# Design review: a nanobody against a phage terminase small subunit

Target, the small subunit of a phage terminase: MQNPELSAEIERLKKEFPGADENKMRALEGLIEQAACERIYLRRLNQQALISGLVKIHPDNPQIQQTLPVSGEIAKHSAALTNIMDKLMKHLAVDMDDEEDGLSDYE

Starting nanobody, with residues numbered sequentially along the chain: EVQLVESGGGLVQAGGSLRLFCAASGFTLSDYITAWLRQAPGKRREWVALILRSGFTSYADSVKDRFTISRDNAKNTVSLQMNSLKPEDTAIYFCARREGNRFGLWGQGTQVTVSS

Computed backbone of the complex, before any changes:
């Protein structure tokens, strides 16, 4: 299934790493796609939460509250996205090729 | 014209906290990936924390859950909140802007010393 929303999100995500090594970008294509999916899921979940809220409050006793399923899904997908983005940033944005520090393997 | 200036360093006891600041002039910080790096005596410079243009953050394993990088776009500053400091965190801390595939603009650094 071709998904234009997913393709657009992948392109937006790639633009966060300008100048990144093309071979690394290709090697991490699966993680990039997974991050894009998680960003889309979170966008949709947050839109639903604006409609439903995150908790259900008992109409007669406000101290009685219950989390809604959307609350748990937001937490789960936020954690997943954070983990994936951390891996991507470490591979694509943390480059030890400083101007003068440490010689690179490819020198 | 274009520069980064670090501040907020000093001497602190182990277990203490310190907040570093990096002020940018001549450019808009949110247009770039920005990082904090550090260099301890006799050691190579290492990255500590990174913030993307979008605001996503990443940390070196040695500082994860203790340090927090943040950006204030209105003030054009990046900061590093350092909690639960250890003697191993003693270093000169640098703010740097990423240019392509490397860090190309650096501040002069601010010394952080953590005593036992």

The structures were modeled and the outcomes computed, so every effect on binding is a prediction rather than a measurement.

## S58Q

Here S58Q sharply lowered predicted binding. Ser58, in the binder's CDR2, had hydrogen-bonded to the target's Asp86 and rested against Met89. Glutamine can also form hydrogen bonds, but its longer side chain may not have fitted. The variant could not be placed reliably on the target, leaving its contacts unknown, and the starting sequence remained the working design.

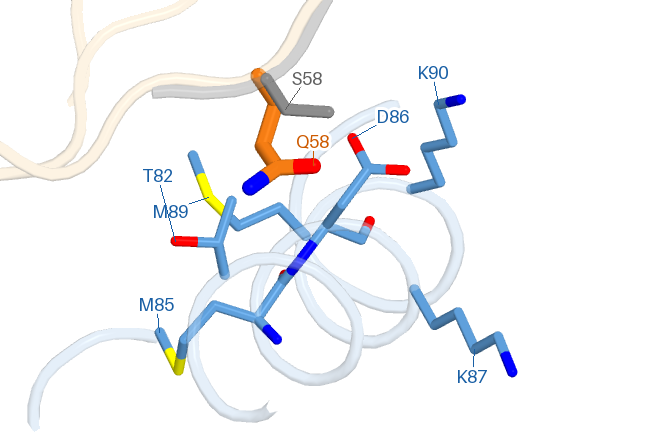
S58Q laid onto the earlier design's pose near Asp86, Met89 and Lys90, with the old side chain gray, the new one orange and target residues blue. Here and below, any dashes link polar atoms that lie close in one sampled model; the text follows the consensus of the predictions, so the two can differ.

## R53M

The next change, R53M in CDR2, was a predicted step back from the working design. Arg53 had donated a hydrogen bond to the backbone of the target's Lys15, which a methionine side chain cannot do. That loss may have mattered in this pose, although the variant's own position was too uncertain to tell. Arg53 stayed.

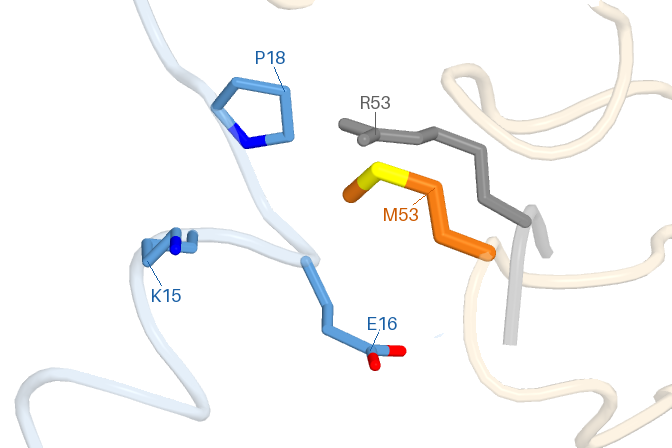
R53M beside the target's Lys15, Glu16 and Pro18.

## L52F

Following L52F, the binder was expected to hold the target far more weakly. Leu52 of CDR2 had nestled against the target's Glu16, Phe17 and Met89. Phenylalanine is also nonpolar, but its broad, rigid ring may have suited the space poorly. No dependable pose emerged, and the change was dropped.

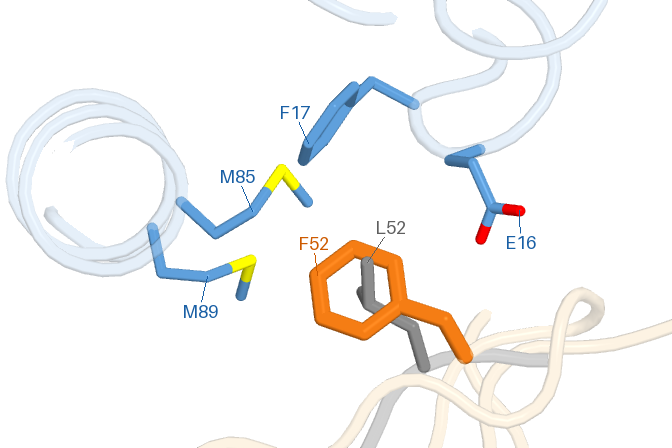
L52F among the target's Glu16, Phe17, Met85 and Met89.

## S58I

Against the target, the S58I design was predicted to perform much worse than the working design. Isoleucine might have complemented the target's Met89, but it added bulk and removed the hydroxyl that bonded to Asp86. The model settled on no clear binding arrangement, and serine was kept.

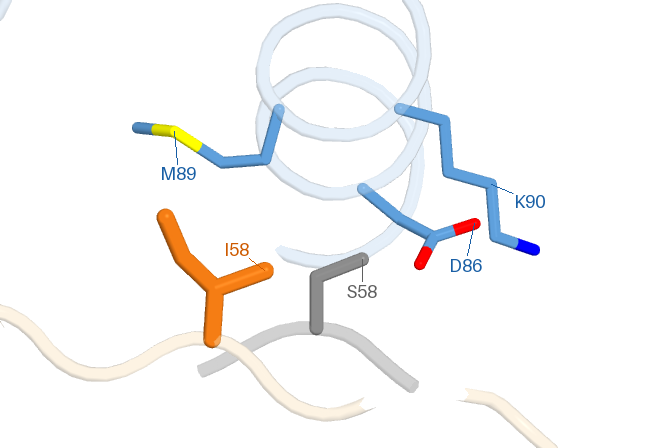
S58I with the target's Asp86, Met89 and Lys90.

## S58N

S58N reduced computed binding, though less severely than glutamine or isoleucine had. Asparagine is polar and shorter than glutamine, so it may have come closer to mimicking serine beside the target's Asp86. Its contacts could not be established, and it was not adopted.

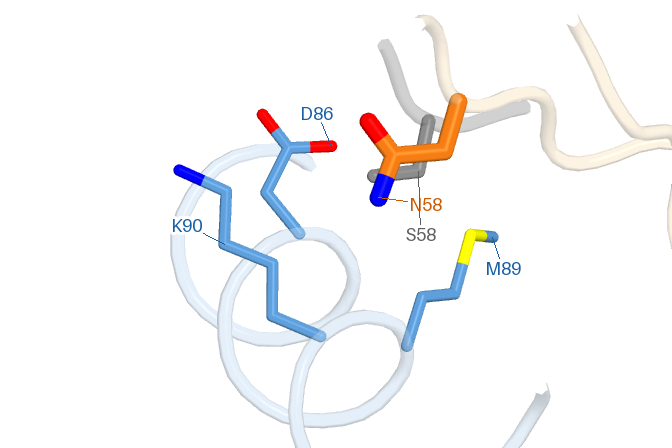
S58N next to the target's Asp86, Met89 and Lys90.

## F56V

F56V marked a predicted regression from the working design. The ring of Phe56, in CDR2, had covered the target's Leu81 and Met85. Valine was probably too short to span this hydrophobic patch, though there was no trustworthy pose to confirm it. Phe56 remained.

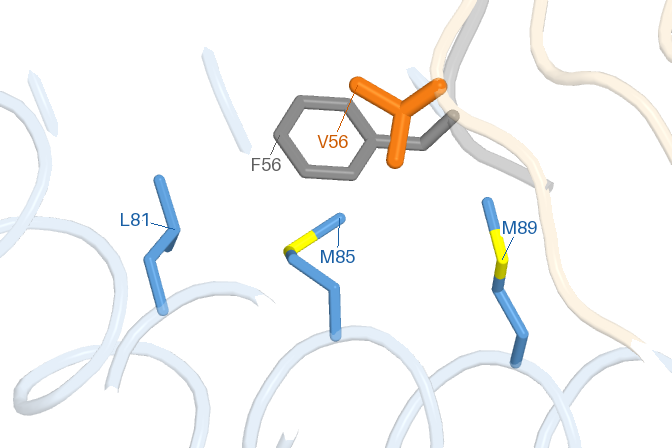
F56V facing the target's Leu81, Met85 and Met89.

## L52K

After L52K, modeled binding was weaker, and the change was set aside. Lysine could in principle have paired with the target's Glu16, but it also brought a charge to a site bordered by Phe17 and Met89. The pose was unresolved. Taken with L52F, the result suggested a preference for a compact, nonpolar side chain.

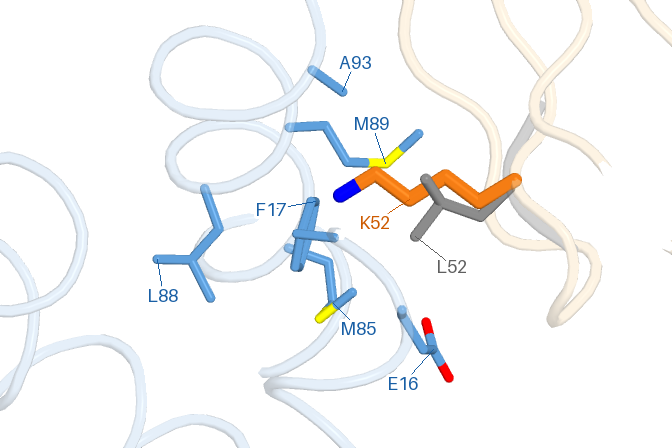
L52K laid onto the earlier design's pose, near the target's Glu16, Phe17 and Met89.

## R98M

The R98M design fell far below the working design in predicted binding and was discarded. Arg98, in CDR3, had formed a salt bridge with the target's Asp95, hydrogen-bonded to the backbone of Ala93 and leaned on that same residue. Methionine offered a long chain but neither the charge nor the hydrogen-bond donors, a likely reason for the loss. Where the variant would sit was unclear.

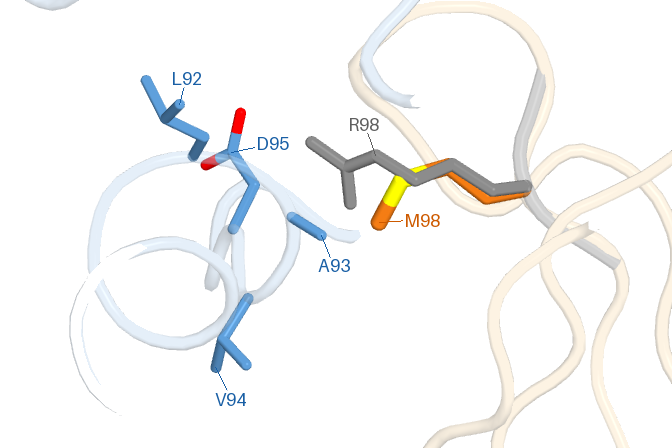
R98M laid onto the earlier design's pose, alongside the target's Leu92, Ala93, Val94 and Asp95.

## R98L

R98L cut expected binding steeply. Like methionine, leucine could not replace arginine's polar interactions with the target's Ala93 and Asp95, and it too gave no credible pose. Both results pointed to a need for more than nonpolar contact here, and Arg98 was retained.

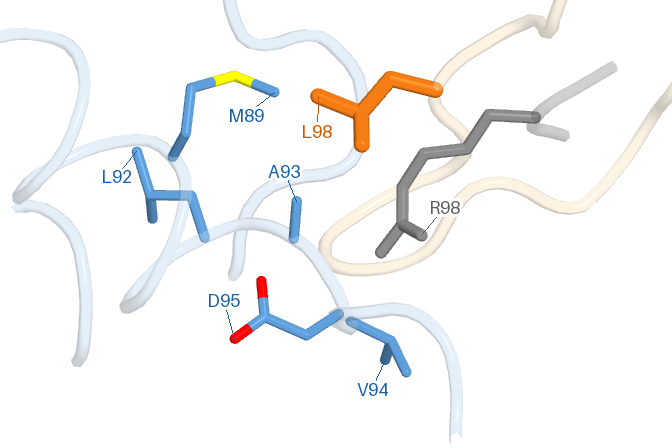
R98L near the target's Leu92, Ala93 and Asp95.

## S58V

S58V was a large predicted setback relative to the working design. Valine is only a little larger than serine, but it is branched and has no hydroxyl to offer the target's Asp86. Its placement was again uncertain. Every replacement at position 58 had been bigger than serine and had fared worse, suggesting that small size mattered along with polarity. Ser58 stayed.

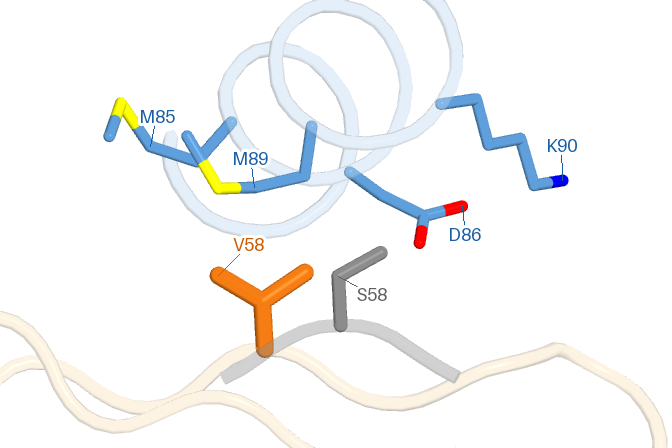
S58V by the target's Met85, Asp86, Met89 and Lys90.

## F56L

With F56L, the binder was computed to bind more weakly, so phenylalanine was kept. Leucine reaches farther than valine but still lacks the flat ring that had lain over the target's Leu81 and Met85. No reliable contacts were available, but the two results suggested that hydrophobicity alone was not enough at this position.

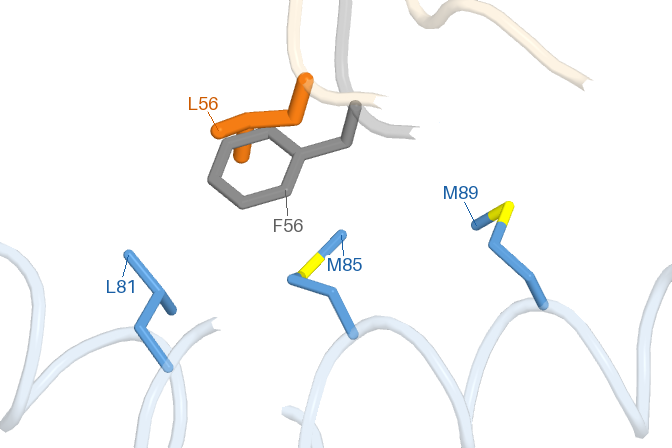
F56L opposite the target's Leu81, Met85 and Met89.

## S54L

The S54L design was predicted to outperform the working design and took its place. Ser54 of CDR2 had hydrogen-bonded to the target's Glu16. Leu54 bonded to Glu16 through its own backbone, while its side chain lay against Leu13, Glu16 and Arg39. Even charged residues have nonpolar stems that leucine can cover.

The whole binder also shifted. Its Ile33 reached the target's Glu16 and its Leu50 reached Met96, while Leu52 left Phe17. The framework residue Trp47 gave up the target's Lys90 and Val94 for a hydrogen bond to Asp97. The benefit may have come from this rearrangement as well as from local packing.

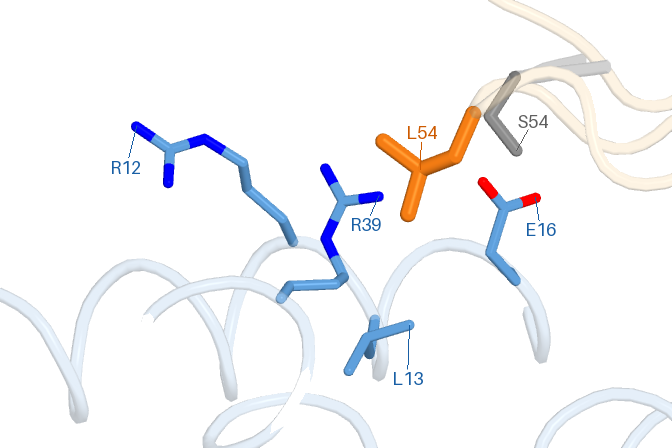
S54L amid the target's Arg12, Leu13, Glu16 and Arg39.

## R53M again

This time R53M raised predicted binding, and it was carried forward. In the shifted pose, the binder's Arg53 had lain against the target's Lys15 and Glu16, with its positive charge close to that of the lysine. Met53 removed the like-charge pairing while preserving the packing and backbone hydrogen bond with Glu16. The same change had hurt when arginine was bonded to the backbone of Lys15, so its value appeared to depend on the pose.

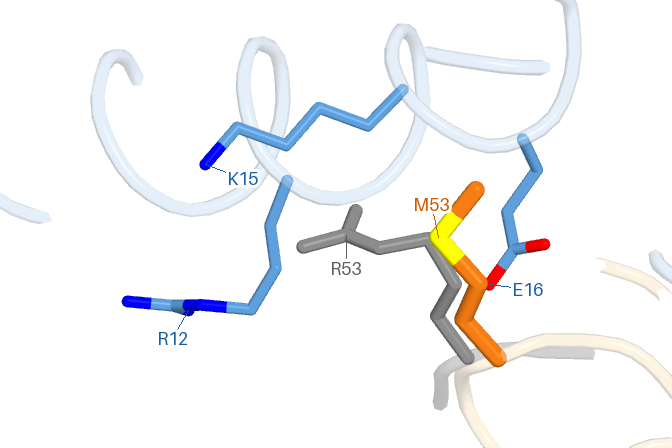
R53M with the target's Arg12, Lys15 and Glu16.

## F103Y

F103Y in CDR3 was a predicted improvement and joined the working design. Phe103 had rested on the target's Met96. With its added hydroxyl, Tyr103 hydrogen-bonded to the backbone of the target's Leu92, and its own backbone bonded to Asp95. The pose moved again, bringing the binder's Leu50 onto Ala93 and letting Arg98 bond to the backbone of Leu92 and Val94. This stretch of the target seemed to favor donors able to reach its main chain.

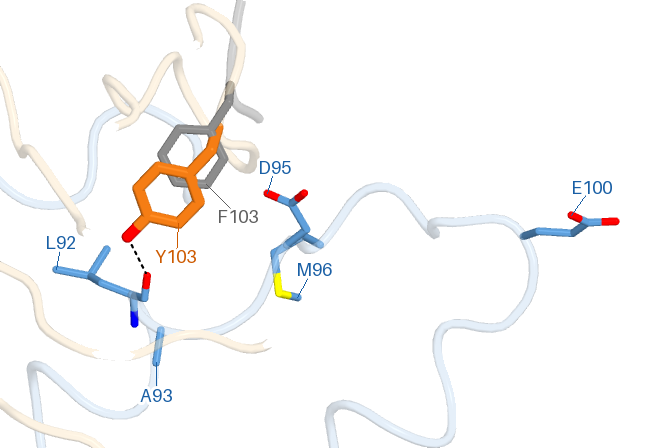
F103Y near the target's Leu92, Ala93, Asp95 and Met96.

## R102K

Following R102K, the binder was expected to bind about as strongly as before. Arg102 in CDR3 had lain against the target's Asp95, and lysine did likewise, consistent with an exchange of one long, positive side chain for another. The working design kept arginine.

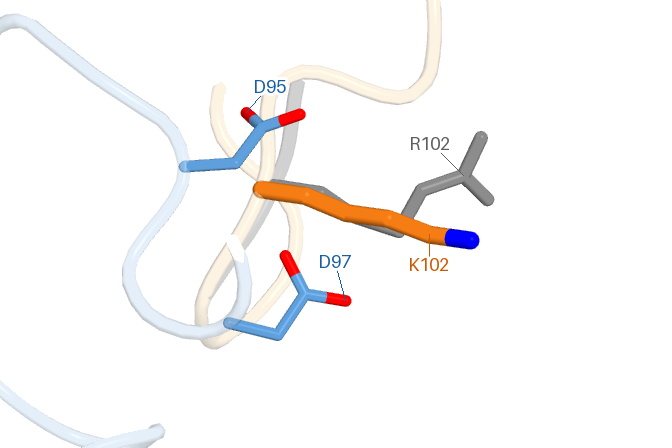
R102K beside the target's Asp95 and Asp97.

## G100T

In the prediction, the G100T design performed worse than the working design, and it was not kept. Gly100 of CDR3 had only grazed the target's Pro18 and Gly19. Threonine made fuller contact with Pro18, but the binder moved. Its Trp47 picked up the target's Met96 and its Met53 picked up Lys15, while Phe56 lost Arg39 and Arg98 lost both its packing and its hydrogen bond with Leu92. Threonine's bulk or reduced backbone flexibility may have displaced contacts worth more than those it added.

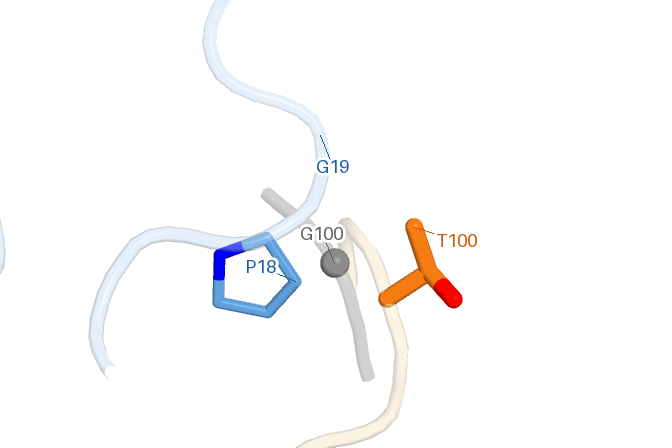
G100T next to the target's Pro18 and Gly19.

## F56Y

Here F56Y strengthened modeled binding and became part of the working design. By then the binder's Phe56 lay against the target's Arg39, Leu81, Met85 and Met89. Tyrosine preserved the contact with the three hydrophobic residues and hydrogen-bonded to Arg39. Unlike valine and leucine, it kept the ring, and its hydroxyl appeared to suit the patch's polar edge. Elsewhere, the binder's Trp47 returned to Lys90 and Ser58 regained its bond to Asp86, while Leu54 lost contact with Leu13.

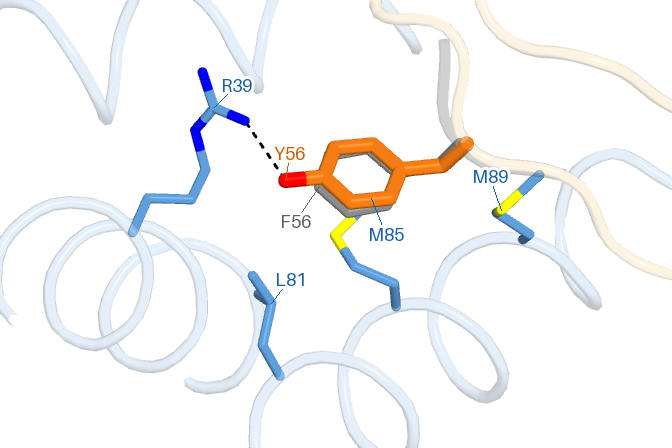
F56Y against the target's Arg39, Leu81, Met85 and Met89.

## T57S

T57S brought no appreciable predicted difference from the working design. Both threonine and serine at this CDR2 position merely brushed the target's Met89, so the missing methyl group probably contributed little. Thr57 was left in place.

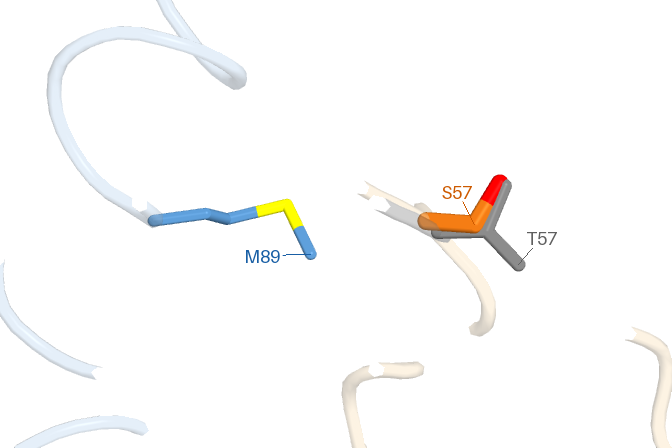
T57S near the target's Met89.

## The final design

The best design overall combined S54L, R53M, F103Y and F56Y. It was predicted to bind far better than the starting nanobody, with moderate confidence in the modeled interface.

Final sequence: EVQLVESGGGLVQAGGSLRLFCAASGFTLSDYITAWLRQAPGKRREWVALILMLGYTSYADSVKDRFTISRDNAKNTVSLQMNSLKPEDTAIYFCARREGNRYGLWGQGTQVTVSS

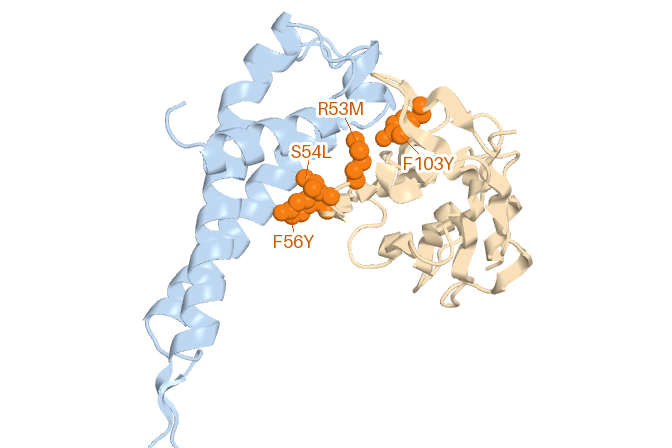
The whole final complex, with the target pale blue, the binder pale orange and the side chains that differ from the start as orange spheres.

## What this target wants from a binder

The predictions favored an interface carried largely by CDR2. They preferred a compact, nonpolar leucine at binder position 52, against the target's Glu16 and Met89, and leucine over serine at 54, where it finished against Arg12 and Glu16. Neutral methionine was better at 53 once the pose brought that position near the charge of Lys15. Position 56 called for an aromatic ring over the target's Leu81, Met85 and Met89, with tyrosine adding a bond to Arg39. Position 58 did best with the small, polar serine, which finally bonded to Asp86 and Lys90.

In CDR3, the models favored the hydrogen-bond donors Arg98 and Tyr103, both of which ended up bonded to the backbone of the target's Leu92, along with glycine at 100. Conservative changes at 57 and 102 made little difference. The binder's Ile33, Trp47, Leu50 and Tyr59 also touched the target but were never varied.

The predictions argued against enlarging position 58 or 100, placing a ring or a positive charge at 52, removing the ring at 56, and making 98 nonpolar. Most of these changes were tried only on the starting design, and R53M showed that a predicted effect could reverse once the pose had moved.